The target is the bacterial copper chaperone CopZ.

Target sequence: MKITTFTAPEIECQGCASAIKKSVGAIAGVSEVQVDVDAKRVTIQHEDATPVSAITAAVEKAGFSALEA

Starting minibinder sequence: SPYDFSEAELLEIEELTNLAMRVAEEEGPESDEAVRLIEILLEKLGIDLNLGKTPRDKRELAFGIVDKLGVSKRVKSDIESLAIIMIAIQAQ

A model of the two together, with the target as the first chain:
């Protein structure tokens, strides 16, 4: 299991958090997605085999940036 | 205020926002009634999500309009959340 953390500066509301959780949570090997709306931070627990590039691509597809934490 | 909305219209927008949030919570954000209320709200605000090509474009266009509204920060946050629900539905 790995933990990936990044900042998504466009997060402004709980709807933003829910959209990210839905998009990232659909990826095979992702077990938990946490979003801190105030900190604009996303934390993902996932299998080692899950590519981080797939996670960041899902975030971008939802309309948000994935910036290094 | 540079807004097109009167005080009475802003109260209607707030009431509609509160109703849409309640229905989304009670019946689910993608329920027929929640979607209908969100569509009515966005139309009243002049937010046409179809003018955006991507989810990012749609969010930027919606949030830009919401930022200018003469409503509380809480109401703005709720409208933003409702717009994101609709953007997510369109992306399916």
């Amino acid at each position: 299991m790995k933990i990936t953390t990044f900042t998504a500066p466009e997060i402004e509301c709980q709807g933003c958090a829910s959209a990210i959780k839905k998009s990232v949570g659909a990826i095979a090997g992702v077990s938990e997605v946490q979003v801190d709306v105030d900190a604009k931070r996303v934390t993902i627990q996932h299998e080692d085999a899950t590519p981080v590039s797939a996670i960041t691509a899902a975030v971008e597809k939802a309309g948000f940036s994935a910036l290094e934490a | 205020s540079p807004y097109d909305f009167s005080e009475a219209e802003l109260l209607e927008i707030e009431e509609l926002t509160n109703l849409a949030m309640r229905v989304a919570e009670e019946e689910g954000p993608e329920s027929d009634e929640a979607v209908r209320l969100i569509e009515i709200l966005l139309e009243k605000l002049g937010i046409d999500l179809n003018l955006g090509k991507t989810p990012r474009d749609k969010r930027e266009l919606a949030f830009g309009i919401v930022d200018k509204l003469g409503v509380s920060k809480r109401v703005k946050s709720d409208i933003e959340s409702l717009a994101i629900i609709m953007i997510a539905i369109q992306a399916q």

Every structure and every effect on binding described here is computed, not measured.

## Variant 1: R56E

What happens when R56E reverses a charge in the binder's helix 3?

Prediction: The effect is strongly negative, so the starting design remains the incumbent, the best so far. R56 forms salt bridges with target E10 and E60, rests against G63 and hydrogen-bonds to S65. With glutamate there is no reliable pose, plausibly because the two target acids repel it.

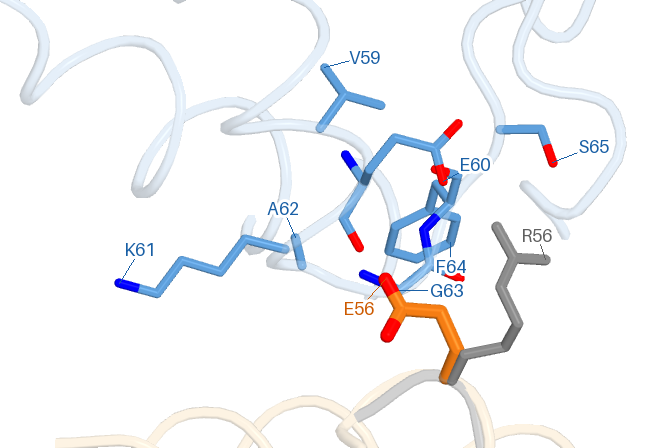
R56E laid onto the incumbent's pose near target E60, G63 and S65, with the old side chain gray, the new one orange and target residues blue. Dashes in these pictures mark polar contacts in a single prediction; only those that persist from model to model count as bonds in the text.

## Variant 2: Y3F, R22E, I79L, I84Q

How do the binder swaps Y3F, R22E, I79L and I84Q fare together?

Prediction: Their effect is negative, and the incumbent stays. Of the original residues, only I84 in helix 4 steadily touches the target, at G15 and C16. Polar glutamine may suit that patch poorly, but the new pose is uncertain and no swap is isolated.

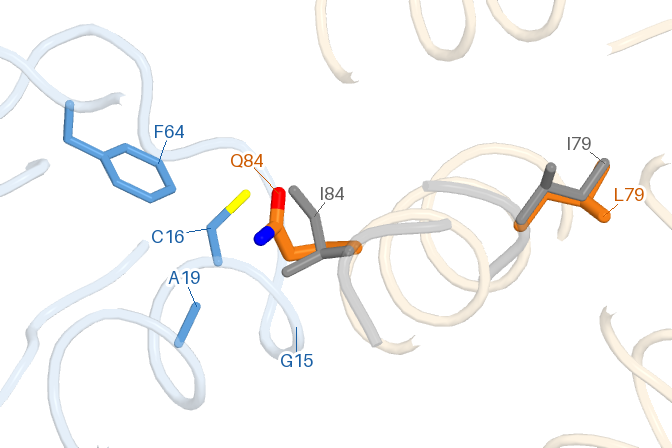
I84Q and I79L with target G15, C16, A19 and F64.

## Variant 3: R56K

What does R56K, which keeps the positive charge, do?

Prediction: It has a large negative effect and is dropped. The binder no longer settles into a clear pose. Charge alone seems insufficient: lysine's single amine probably cannot engage target E10, E60 and S65 as arginine's broad guanidinium group does.

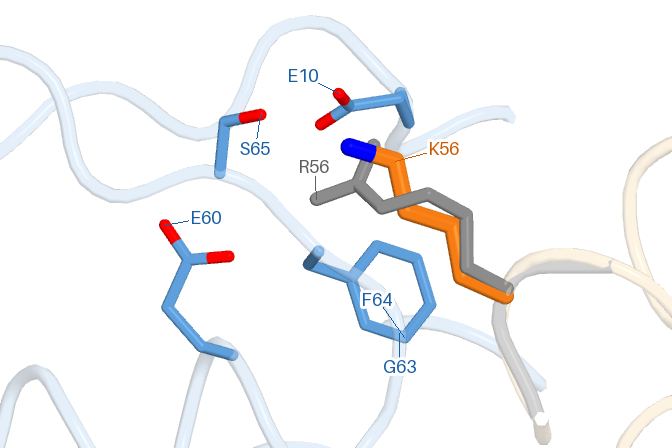
R56K laid onto the incumbent's pose beside target E10, E60 and S65.

## Variant 4: A88Q

What follows when A88Q lengthens a side chain in helix 4?

Prediction: The effect is strongly positive, and this variant becomes the incumbent. Alanine makes no lasting contact, whereas glutamine lies against A19 in a target helix. The added reach appears to outweigh a loss nearby, where binder I84 stops touching target C16.

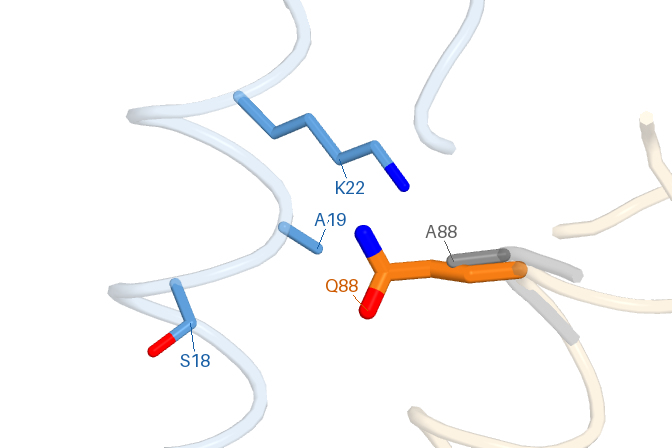
A88Q with target S18, A19 and K22.

## Variant 5: Q88P

How does the same position respond to Q88P?

Prediction: A strongly negative effect keeps Q88 in place. Glutamine meets target A19, while the proline variant cannot be placed with confidence. Proline lacks a backbone amide hydrogen and may distort helix 4, besides having less reach.

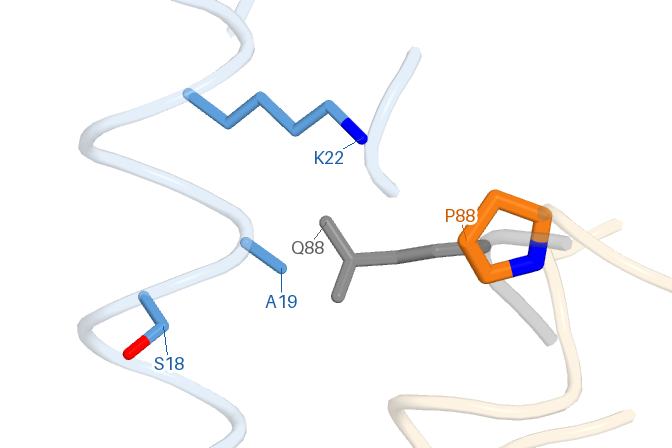
Q88P laid onto the incumbent's pose near target S18, A19 and K22.

## Variant 6: K58R

What comes of K58R, an exchange of basic residues in helix 3?

Prediction: The effect is about neutral, and the incumbent keeps K58. Neither side chain makes steady contact with the target, which probably explains the indifference.

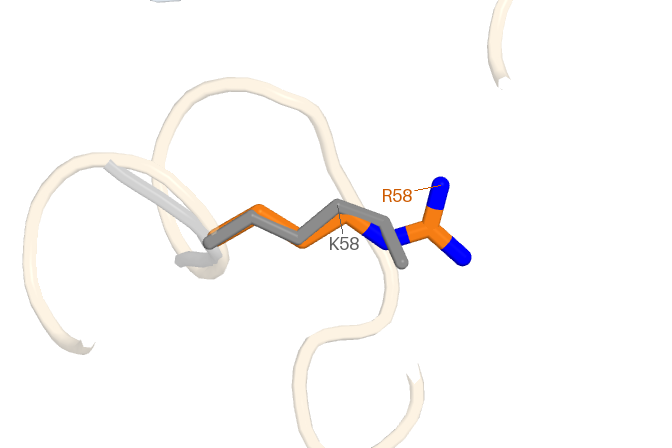
K58R, with no target residue close enough to draw.

## Variant 7: R59K, E80P, I84W, Q88N

What is the combined result of R59K, E80P, I84W and Q88N?

Prediction: The effect is strongly negative, and none is kept. Binder R59 lies against target E10 and F64 and hydrogen-bonds to the G63 backbone. The other three positions cover target E12, C13, G15 and A19. The variant has no dependable pose. Proline in a helix, bulky tryptophan and the two shortened side chains could each contribute.

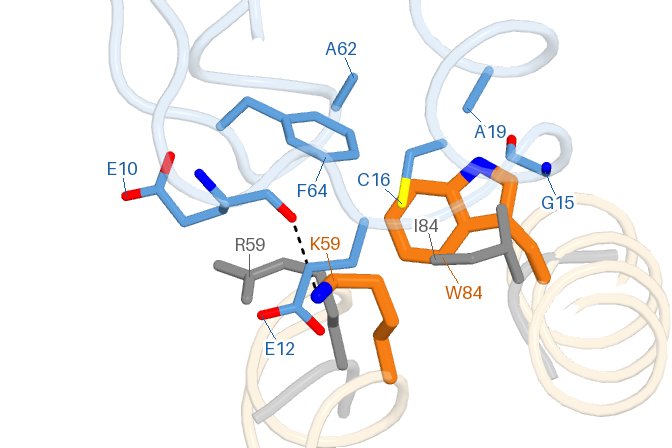
I84W and R59K with target E10, G15, C16 and F64.

## Variant 8: I84M

How does I84M, one hydrophobic residue for another, turn out?

Prediction: Its effect is positive, and M84 joins Q88 in the incumbent. Isoleucine here touches only target G15, while methionine reaches G15, C16 and F64. Its longer, flexible, unbranched chain seems to fit this nonpolar patch more fully.

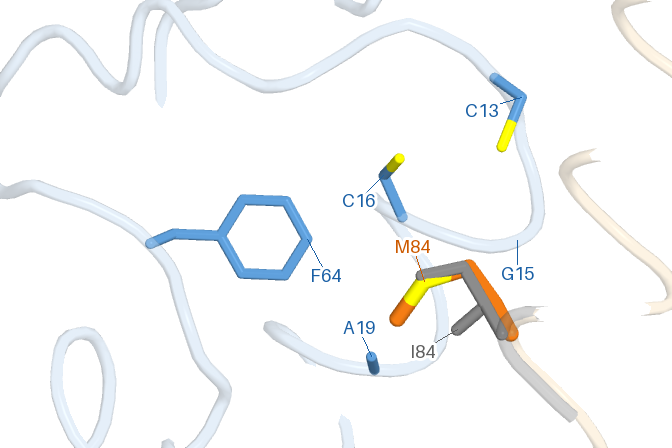
I84M with target G15, C16 and F64.

## Variant 9: R56Q

What happens when R56Q substitutes a neutral, polar side chain?

Prediction: The effect is large and negative, so R56 stays. In the incumbent, arginine adds packing and a backbone hydrogen bond with target F64 to its earlier contacts. Glutamine retains only the contact with target G63. Binder F63 newly touches target C13, apparently too little to offset the lost salt bridges and hydrogen bonds.

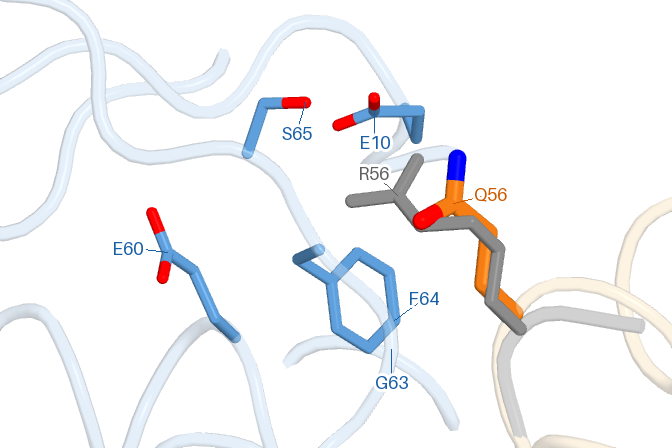
R56Q with target E10, E60, G63, F64 and S65.

## Variant 10: Q88W

What does a large aromatic ring do in Q88W?

Prediction: The effect is essentially neutral, and Q88 is retained. Tryptophan trades glutamine's contact with target A19 for contacts with K22 and S23. This suggests that quite different side chains can serve here if they reach the target.

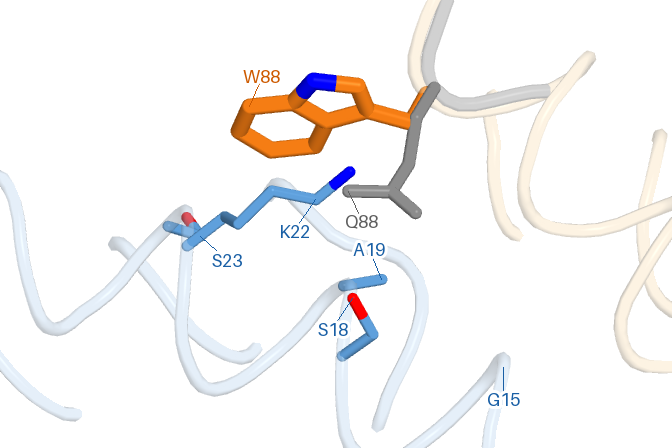
Q88W with target A19, K22 and S23.

## Variant 11: R59N

How does the binder fare with R59N in helix 3?

Prediction: The swap has a strongly negative effect and is discarded. No trustworthy pose emerges. Asparagine is probably too short to lie along target E10 and F64 while hydrogen-bonding to the G63 backbone, and it removes a positive charge beside an acid.

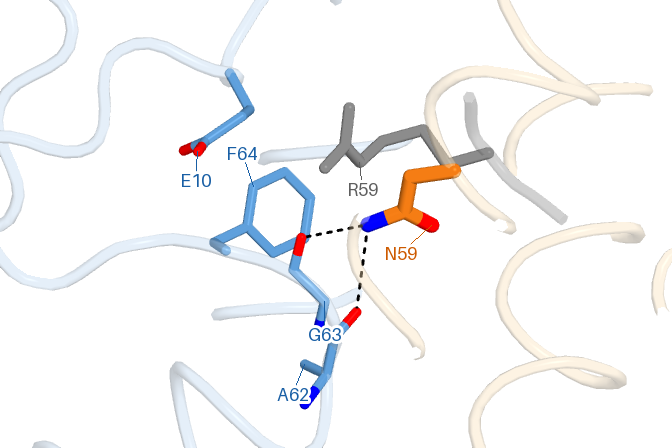
R59N with target E10, G63 and F64.

## Variant 12: R56Y

What results when R56Y brings in a ring bearing a hydroxyl?

Prediction: The effect is strongly negative, leaving the incumbent unchanged. Tyrosine hydrogen-bonds to target E10 and rests against E10 and G63, while binder P55 gains contact with target K61. Both salt bridges and the hydrogen bonds to target F64 and S65 disappear, which likely costs more.

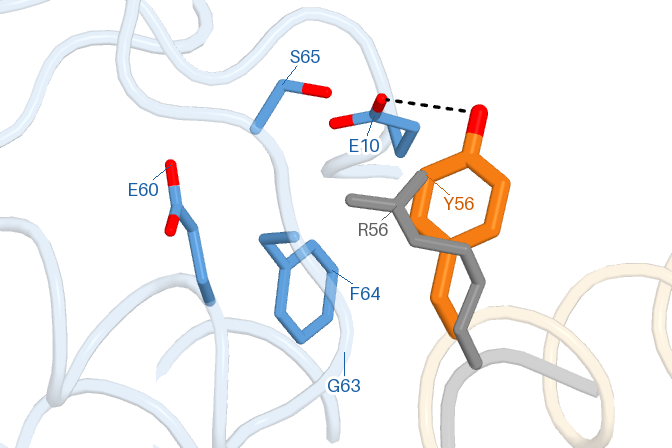
R56Y with target E10, E60, G63 and S65.

## Variant 13: R56L

What about a purely hydrophobic side chain, as in R56L?

Prediction: This too has a large negative effect, and R56 remains. The pose becomes uncertain. Leucine's side chain can form neither salt bridges nor hydrogen bonds, so it presumably leaves target E10, E60 and S65 without their partner.

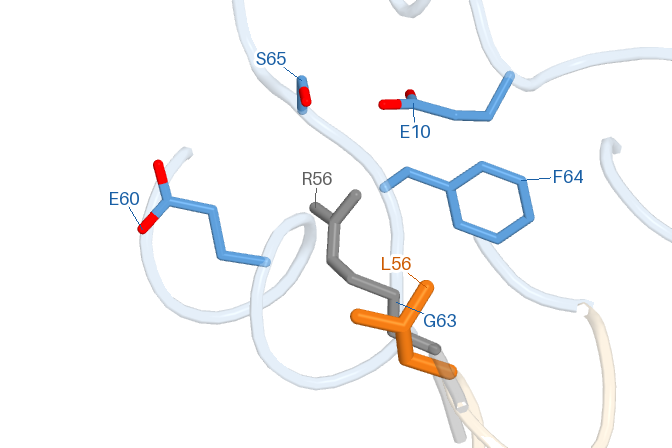
R56L with target E10, E60 and S65.

## Variant 14: S81Q

How does enlarging a polar residue in helix 4 with S81Q play out?

Prediction: The effect is negative, so the incumbent keeps S81. Serine hydrogen-bonds to the backbone of target G15, whereas glutamine only grazes C13, Q14 and G15. A hydroxyl on a short side chain seems better placed for that bond.

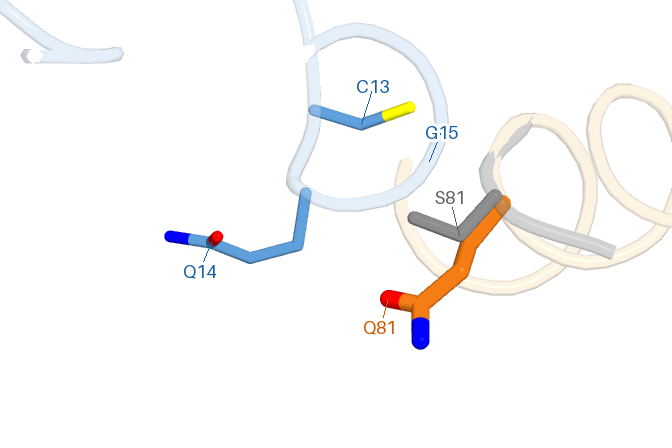
S81Q with target C13, Q14 and G15.

## Variant 15: R56S, R59K, S77N, S81Q

What do R56S, R59K, S77N and S81Q do as a set?

Prediction: Together they have a strongly negative effect and are set aside. No clear pose is found. The set replaces both interface arginines, the serine bonded to target G15, and S77, which only brushes target E12 and C13. Earlier variants make the loss of R56 a likely cause, though the shares cannot be separated.

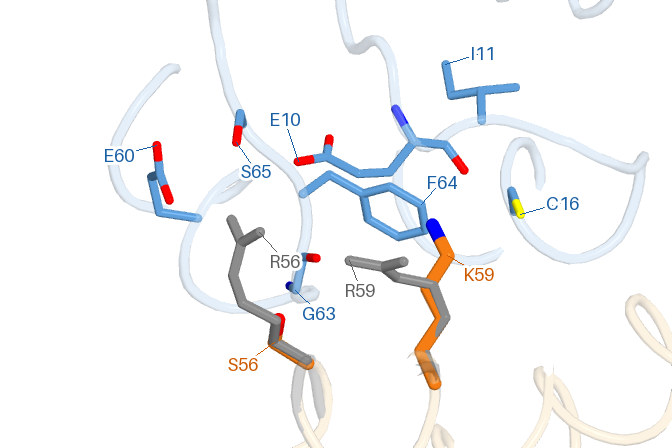
R56S and R59K laid onto the incumbent's pose near target E10, E60, G63 and F64.

## Variant 16: S77R, E80K, S81T, Q92M

Where does combining S77R, E80K, S81T and Q92M lead?

Prediction: The effect is positive, and all four enter the incumbent. Binder E80 sits near the like-charged target E12, whereas K80 forms a salt bridge with it and still touches target C13. T81 keeps the hydrogen bond to the target G15 backbone and adds packing there.

R77, like serine, only skims target E12 and C13, and M92 loses glutamine's faint contact with target K22. Binder D67 now approaches target E12, a possible repulsion. The charge reversal and extra packing are plausible sources of the gain, but neither is tested alone.

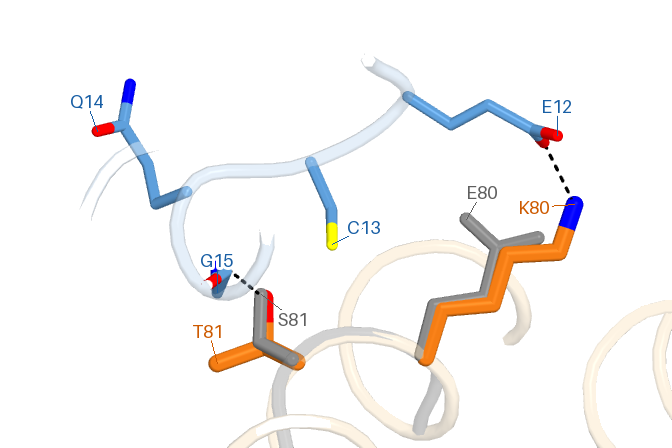
S81T and E80K with target E12, C13, Q14 and G15.

## Variant 17: R59I, K80F, T81Y, Q88F

How does the binder respond to the more hydrophobic set R59I, K80F, T81Y and Q88F?

Prediction: The effect is strongly negative, and the incumbent stands. The variant lacks a reliable pose. It replaces the side chains that bond to target G63, E12 and G15, along with the one touching A19. Lost polar bonds or crowding by three new rings may be responsible.

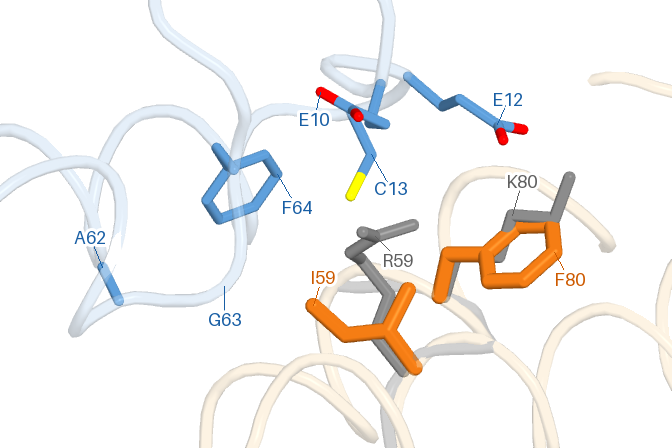
R59I and K80F laid onto the incumbent's pose near target E10, E12, C13 and F64.

## What the predictions favor

The best design overall is variant 16, which carries S77R, E80K, S81T, I84M, A88Q and Q92M. Its interface is modelled with confidence, and its predicted binding is far better than that of the start.

Final sequence: SPYDFSEAELLEIEELTNLAMRVAEEEGPESDEAVRLIEILLEKLGIDLNLGKTPRDKRELAFGIVDKLGVSKRVKRDIKTLAMIMIQIQAM

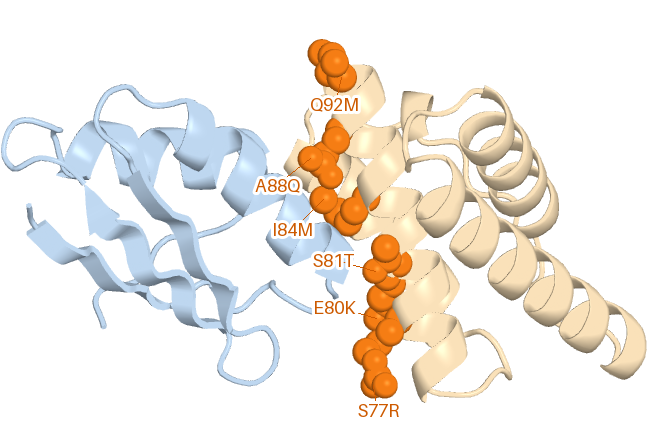
The final complex, with the target pale blue, the binder pale orange and side chains that differ from the start as orange spheres.

The predictions favor two arginines in binder helix 3. R56 bridges target E10 and E60 and hydrogen-bonds to F64 and S65, while R59 lies on target E10 and F64 and bonds to the G63 backbone. Binder F63 rests on target E12 and C16, and binder E30 pairs with target K22, though neither position is varied.

In helix 4, they favor flexible, nonpolar methionine at 84, against target G15, C16 and F64. Position 88 benefits from a side chain that reaches the target, with glutamine and tryptophan doing about equally well. A small hydroxyl-bearing residue at 81 suits the target G15 backbone. A positive charge at 80 appears to suit target E12, although the evidence comes only from combined swaps.

The predictions argue against replacing either arginine, even with lysine at 56, and against proline at 88 or glutamine at 81. Where this target offers acids and backbone groups, they favor matching salt bridges and hydrogen bonds over hydrophobic bulk.